# Interface replacements in a minibinder against the Spo0A C-terminal domain

The binding site on the C-terminal domain of sporulation initiation factor Spo0A poses a mixed chemical problem. Lysines and arginines surround a small helical patch of tyrosine and alanine, so a binder must cover nonpolar surface while accommodating considerable positive charge. All structures and binding effects described here are computed predictions rather than experimental measurements.

Target sequence: MNETEKILCSIGITPNFKGYGYILEAVDILHEHPHKSMEGLYKEIQCKYKVKTWQSVRNAIRYCVARLQVKSNKEAFEKIFEIKLQEDTNIKNSVFLQLIAKNRHY

Starting binder, 82 residues: DEEEEEARRLLERIIRRILRREGASERTIRAAIRFLFGDDDDDDDSEAAAVAYIATEEGAEVFATLLDLVDFWLERRADDDD

A model of the two together, with the target as the first chain:
Amino acid sequence: MNETEKILCSIGITPNFKGYGYILEAVDILHEHPHKSMEGLYKEIQCKYKVKTWQSVRNAIRYCVARLQVKSNKEAFEKIFEIKLQEDTNIKNSVFLQLIAKNRHY
Amino acid sequence: DEEEEEARRLLERIIRRILRREGASERTIRAAIRFLFGDDDDDDDSEAAAVAYIATEEGAEVFATLLDLVDFWLERRADDDD
Repeated sequence: MNETEKILCSIGITPNFKGYGYILEAVDILHEHPHKSMEGLYKEIQCKYKVKTWQSVRNAIRYCVARLQVKSNKEAFEKIFEIKLQEDTNIKNSVFLQLIAKNRHY
Repeated sequence: DEEEEEARRLLERIIRRILRREGASERTIRAAIRFLFGDDDDDDDSEAAAVAYIATEEGAEVFATLLDLVDFWLERRADDDD
């Protein structure tokens, strides 16, 4: 299990989520191309996974990110990335993915 | 176009009806529509109520069903565009 998979599982994002594989691919892309636009990122994942629309990729990831507001997931995330999430703060897909991509060891 | 907009309005009505039957507040319903159909991740906190709903076990199950409905709708649009 790679480092990104370990992080996702520890924050409650498991392989049964539609967005799990999309997040893994997104983090890999951002690691090599840290300035890639979000639309370009979703479209690249769409093509690789043969998803009919890039919006399905975005929404699947968005759902996974929303699960971070489950208390145990939030606490694990805050511990790993050494940040504090406010009650009404929603992490954007871009912020979530960049935090993971930048946290990976080369 | 007019056909696509009409189809989206129908889908939104179905989603609103489902969420109302599940007891979601109007604030949550508006936030859910923005979550599902929003163009950009960098909006203000307009989605916060939807994120809070998804953080509950019951809300997560309902929302997973909504994602499937939207995916079905998006896939039909992609087929029509091809």

In the starting model, binder I54, F63 and L67 gather around target Y63, while binder F35 and E47 meet target R62. Acidic side chains on binder helix 4 pair with target K18 and K52, and an aspartate-rich binder loop passes target K92. Each trial makes one or two replacements in the template, meaning the best binder so far.

## Trial 1: A64F

The A64F change seems to hurt predicted binding severely. Binder A64, on helix 4, only grazes target Y63, and with phenylalanine there the binder has no reliable placement. The ring probably needs more room than is available beside the tyrosine. The starting design remains the template.

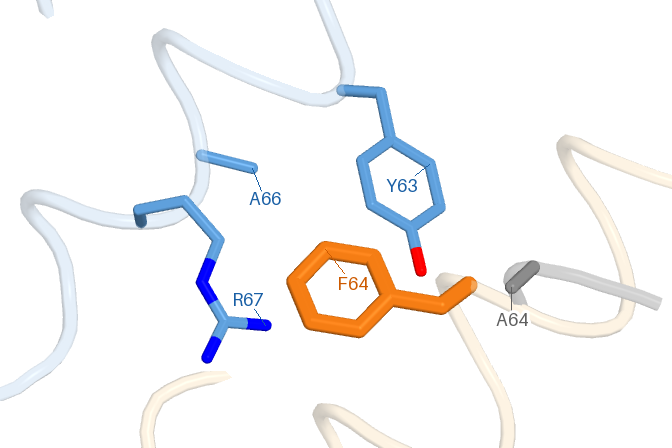
A64F beside target Y63, A66 and R67, with the old side chain in gray, the new one in orange and target residues in blue. Only one of the repeated predictions is pictured each time, with dashes for its possible hydrogen bonds; only those that persist from model to model count as bonds in the text.

## Trial 2: D41N/F63D

In silico, the D41N/F63D variant's affinity declines sharply relative to the template. Binder D41, in the loop, rests on target K92 and hydrogen-bonds to the target N93 backbone, while binder F63 lies against target Y63. The variant yields no trustworthy complex. Exchanging an aromatic contact for a carboxylate is a plausible cause, but the two effects cannot be separated. Neither replacement is kept.

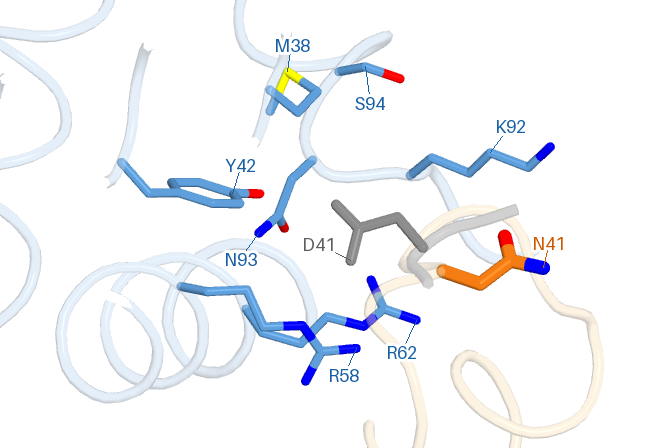
D41N, with the variant overlaid on the earlier design's pose, near target M38, Y42, R58, R62, K92, N93 and S94.

## Trial 3: A50M

Under A50M, the binder's predicted affinity moves steeply downward. Binder A50, on helix 3, has no persistent target contact, yet the methionine variant lacks a well-defined binding mode. Direct contacts do not explain this, although a longer side chain might disturb packing between the binder's own helices. Alanine stays.

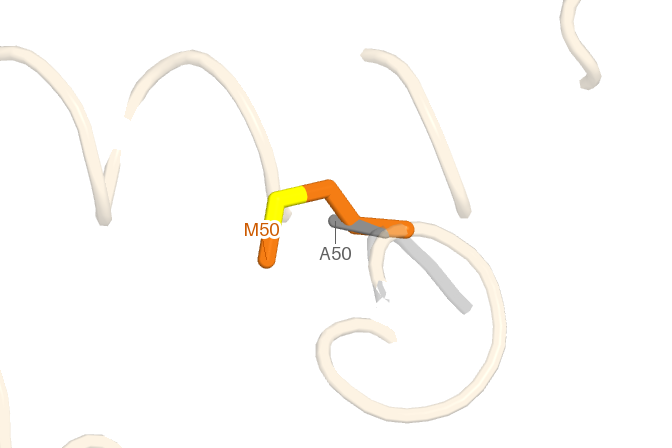
A50M, with no target residue close enough to be drawn.

## Trial 4: D79E

The D79E change seems to do little to predicted binding. Near the end of binder helix 4, aspartate and glutamate each form a salt bridge with target K52. The flexible lysine presumably accommodates the extra methylene group. The template is unchanged.

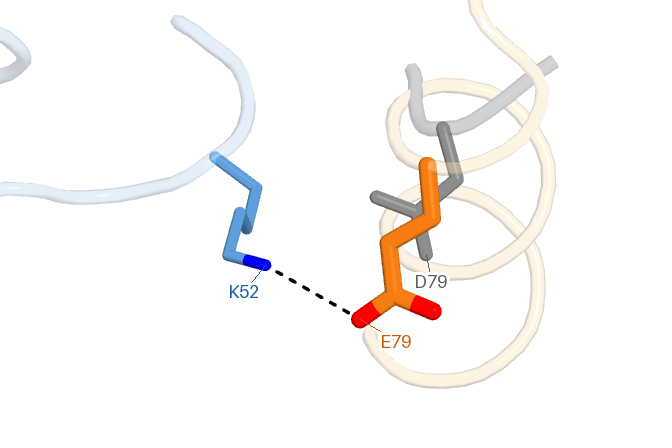
D79E beside target K52.

## Trial 5: A55M

The A55M variant's computed affinity falls far below the template's. Binder A55, at the end of helix 3, fits against target Q69 and V70, whereas methionine leaves the binding orientation unresolved. A methyl group may be about all that this close approach allows. The replacement is dropped.

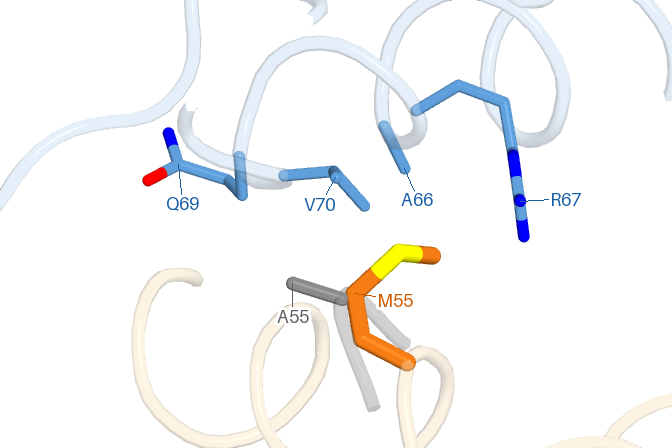
A55M with target A66, R67, Q69 and V70.

## Trial 6: A50I/D81A

Under A50I/D81A, modelled affinity drops heavily. Neither binder A50 nor D81, near the C terminus, holds a lasting contact with the target, and the variant cannot be placed with confidence. Together with A50M, this suggests that position 50 tolerates little bulk, though losing the charge at position 81 may contribute. Both replacements are discarded.

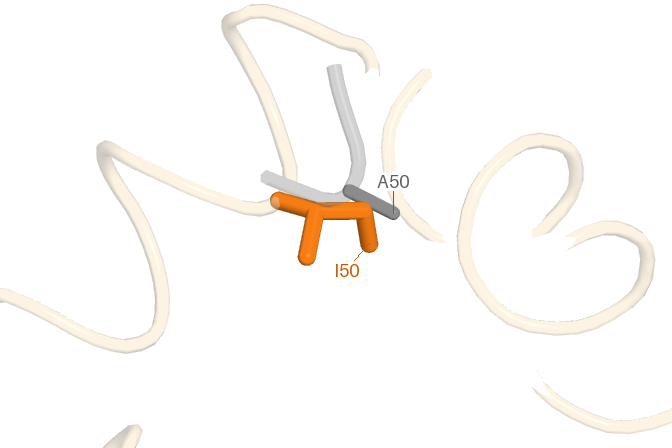
A50I, with no target residue within drawing range.

## Trial 7: D71T

The D71T change is predicted to hurt binding. Binder D71, on helix 4, forms a salt bridge with target K18 and a hydrogen bond with target S56, while threonine only brushes both. Its neutral hydroxyl appears a poor substitute for a carboxylate serving two partners. Elsewhere, binder F35 gains a backbone hydrogen bond to target R62, and binder I54 loses its packing against target R67. D71 is retained.

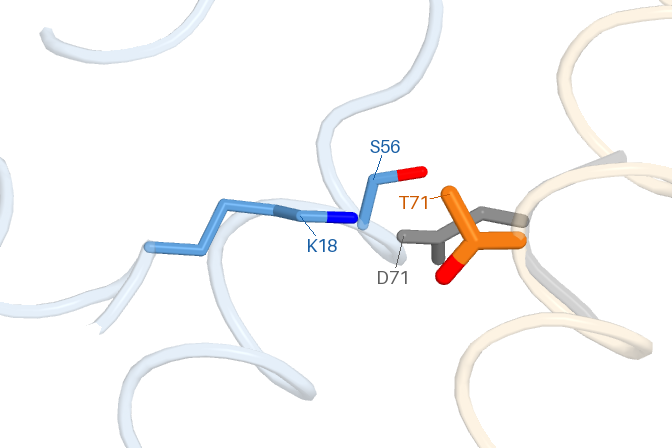
D71T with target K18 and S56.

## Trial 8: G38D/A48Y

In silico, the G38D/A48Y variant's affinity declines relative to the template. Both original binder residues make only marginal contact. The new loop residue D38 forms a backbone hydrogen bond to target R58, and Y48 on binder helix 3 lies against target D88 and T89.

Binder F35, however, shifts its backbone hydrogen bond from target R58 to R62, binder L36 loses its bond to target N59, and binder I54 no longer packs against target R67. The added contacts may come at the expense of the existing fit. The pair is not adopted.

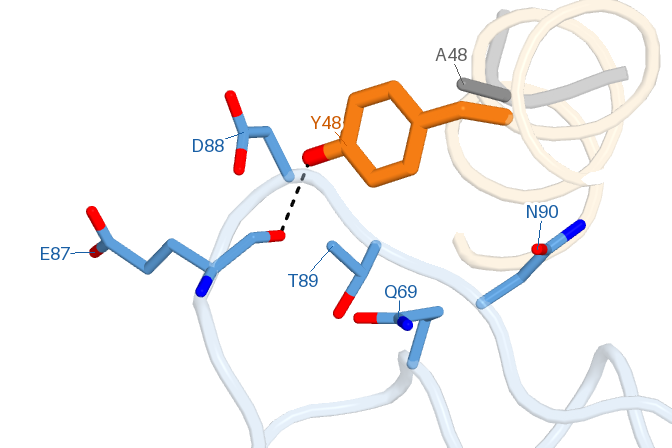
A48Y near target Q69, E87, D88, T89 and N90.

## Trial 9: V51A

Under V51A, predicted affinity moves downward. Alanine at this helix 3 position still meets target A66, Q69 and N90, but with two fewer carbons it probably fills the space less completely. Binder I54 again loses its packing with target R67, and the backbone hydrogen bond of binder F35 moves from target R58 to R62. Valine stays.

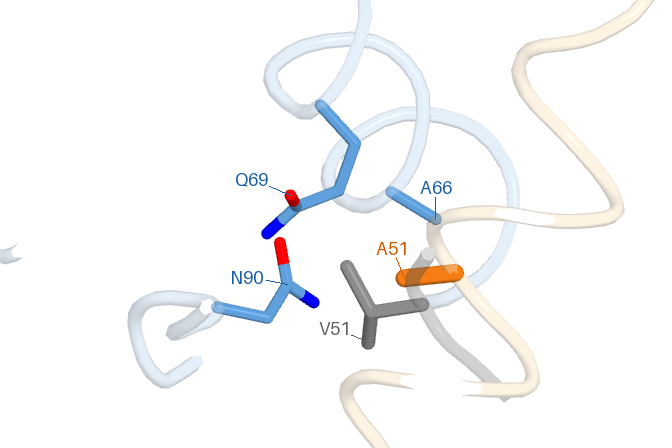
V51A with target A66, Q69 and N90.

## Trial 10: L36F

The L36F change seems to help predicted binding. On binder helix 2, L36 makes a backbone hydrogen bond to target N59, whereas F36 makes one to target R58. Binder F35 now also packs against target Y63, binder L67 meets target A60, and binder E47 hydrogen-bonds to target N90. These scattered gains suggest that the larger ring acts indirectly, by adjusting how the helices sit on the site. The L36F variant becomes the template.

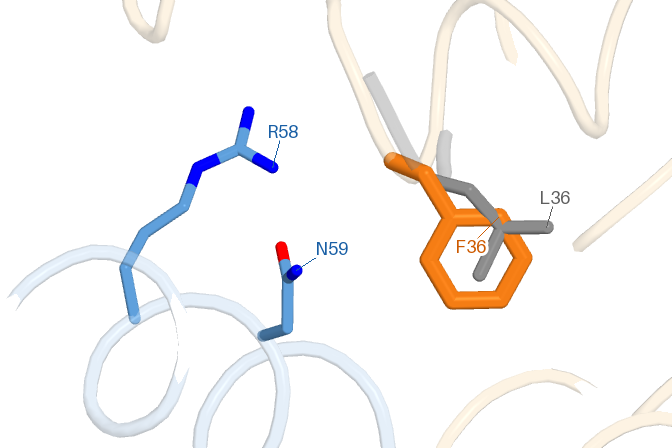
L36F beside target R58 and N59.

## Trial 11: F35D/D42E

The F35D/D42E variant's computed affinity is far lower than the new template's. Binder F35 covers target R62, Y63 and A66 and makes backbone hydrogen bonds to target R58 and R62, while binder D42 scarcely reaches target K92. No dependable complex emerges for the variant. Putting a charge in place of the central ring is the likelier cause, though it is not tested alone. The pair is rejected.

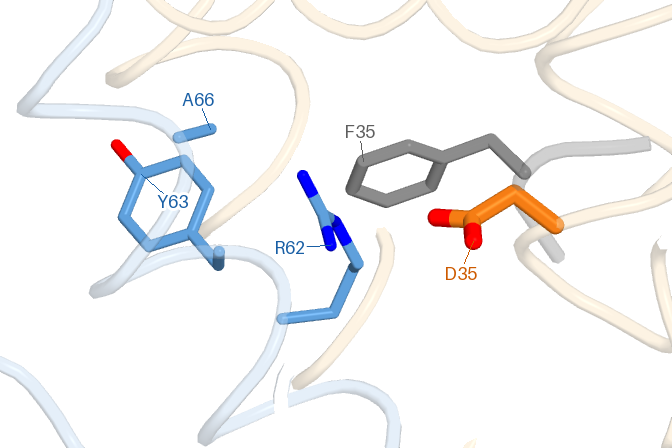
F35D with target R62, Y63 and A66.

## Trial 12: D41Q

Under D41Q, predicted affinity hardly moves. In this template, binder D41 only skims target K92, and glutamine does the same. Binder D44 gains a salt bridge to that lysine, so neighboring loop acids may make the charge at position 41 dispensable. The replacement is not carried forward.

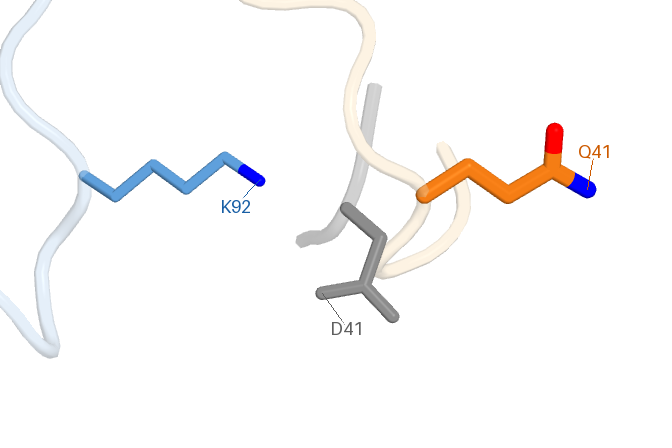
D41Q beside target K92.

## Trial 13: D79E

The D79E change, now combined with L36F, again seems to do essentially nothing to modelled binding. Either acid pairs with target K52, and an added backbone hydrogen bond between binder D42 and target K92 brings no evident benefit. The template keeps D79.

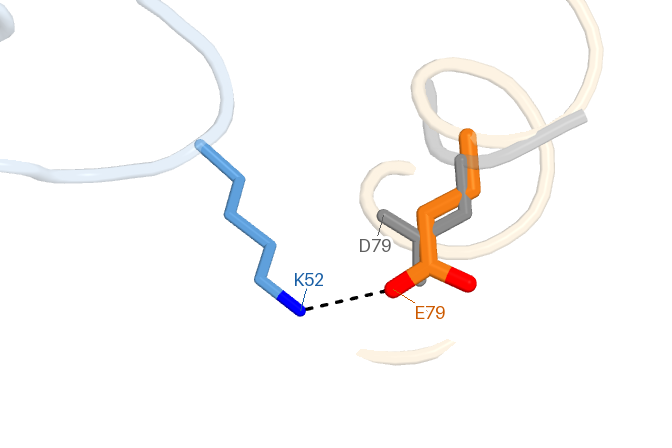
D79E and the neighboring target K52.

## Trial 14: D41E/E75D

In silico, the D41E/E75D variant's affinity improves over the template. Both replacements preserve charge while altering reach. Binder E41 lightly touches target M38 and S94 as well as K92, and D75 on binder helix 4 rests against target K52 as glutamate does. Binder D40 also gains packing against target R58. These small differences do not clearly account for the gain, and neither replacement can be credited alone. Both join L36F in the template.

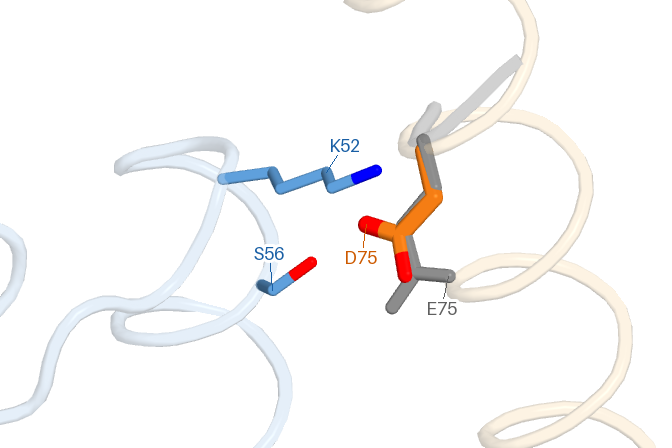
E75D near target K52 and S56.

## Trial 15: E47W

Under E47W, the binder's predicted affinity moves upward. Binder E47, on helix 3, both packs against target R62 and forms a salt bridge with it. Tryptophan gives up that charge pair and lies against target R62 and N90. A broad aromatic face suits arginine, so a cation–π interaction may contribute.

Backbone hydrogen bonds also appear from binder F36, G38 and D44 to target N59, R62 and N90, respectively, while binder D40 loses a salt bridge with target R58. W47 enters the template.

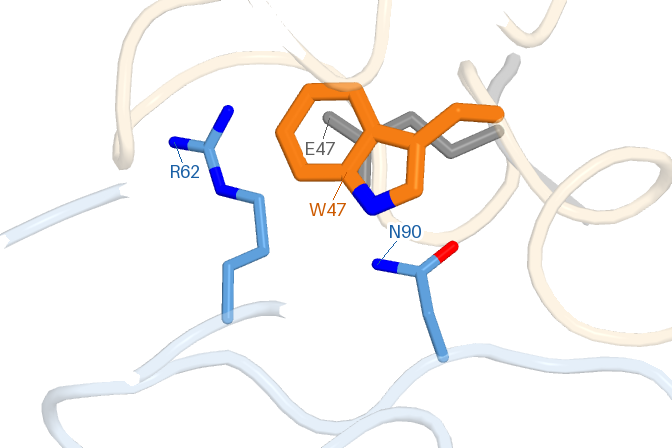
E47W with target R62 and N90.

## Trial 16: F35L/F63I

The F35L/F63I change is predicted to hurt binding greatly. Both binder phenylalanines contact target Y63, and F35 also engages target R62. With the smaller aliphatic side chains, the model finds no convincing arrangement. Hydrophobicity alone therefore seems insufficient, and at least one position probably needs the size or flatness of a ring. Both phenylalanines stay.

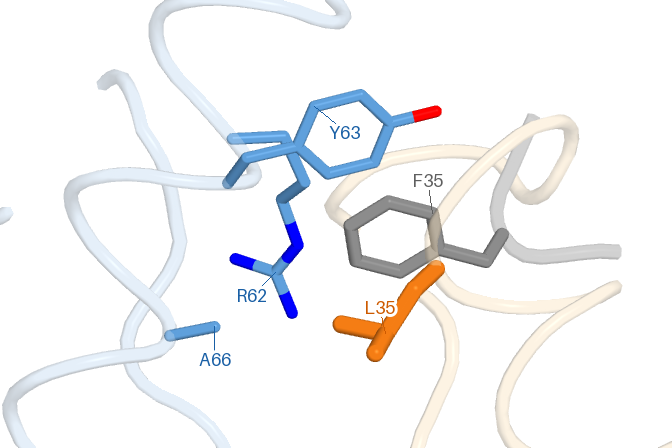
F35L beside target R62, Y63 and A66.

## Trial 17: D44S

The D44S variant's computed affinity is on par with the template's. Binder D44 makes backbone hydrogen bonds with target N90 and a salt bridge with target K92, whereas serine only hydrogen-bonds to the N90 backbone. Binder D42 also loses its bond to target K92. New packing of binder F35, F36 and D40 against target A66, N59 and M38, respectively, may compensate. The template is unchanged.

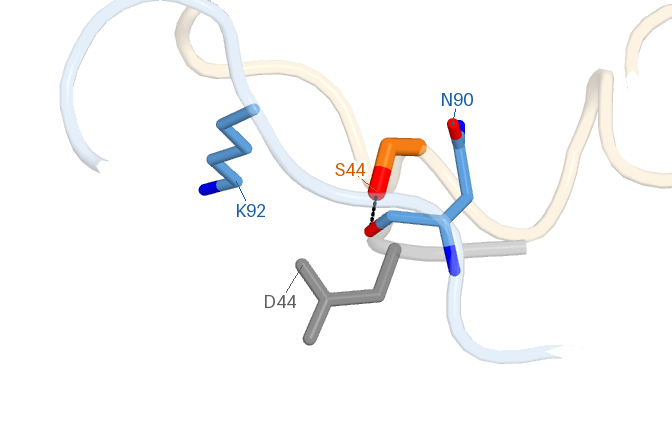
D44S near target N90 and K92.

## The L36F/D41E/E47W/E75D design

The best design overall is the template produced in trial 15. It is predicted to bind far better than the starting design, and its interface is modelled with confidence.

Final binder: DEEEEEARRLLERIIRRILRREGASERTIRAAIRFFFGDDEDDDDSWAAAVAYIATEEGAEVFATLLDLVDFWLDRRADDDD

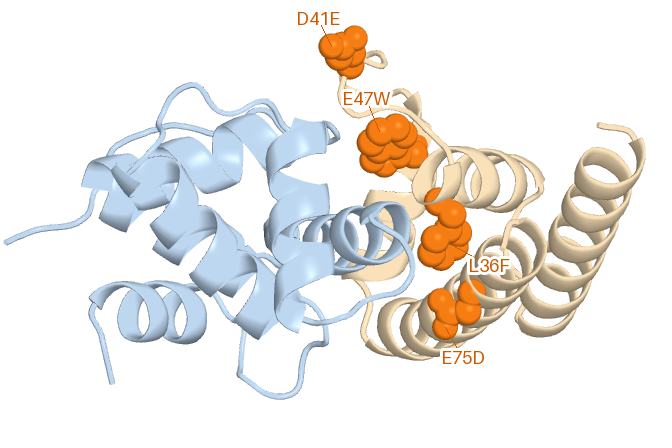
The whole final complex, with the target in pale blue, the binder in pale orange and side chains that differ from the start as orange spheres.

## What the predictions favor at this site

The predictions favor a nonpolar center in which binder F35, I54, F63 and L67 surround target Y63, with the rings at 35 and 63 preserved. Nearby, they prefer phenylalanine to leucine at binder position 36, tryptophan to glutamate at 47, and valine to alanine at 51.

Around this center, they favor acids facing the target's basic residues. Binder D71, which engages target K18 and S56, is preferred to threonine, while either aspartate or glutamate serves at binder position 79. The loop is more permissive, since binder positions 41 and 44 each tolerate a neutral polar residue. Binder E41 and D75 are supported only as a pair.

The changes to avoid are added bulk at binder alanines 50, 55 and 64, and charged or smaller side chains in place of the central phenylalanines, although the latter evidence comes entirely from paired replacements. New peripheral contacts also appear to offer no predicted advantage when they displace the existing fit.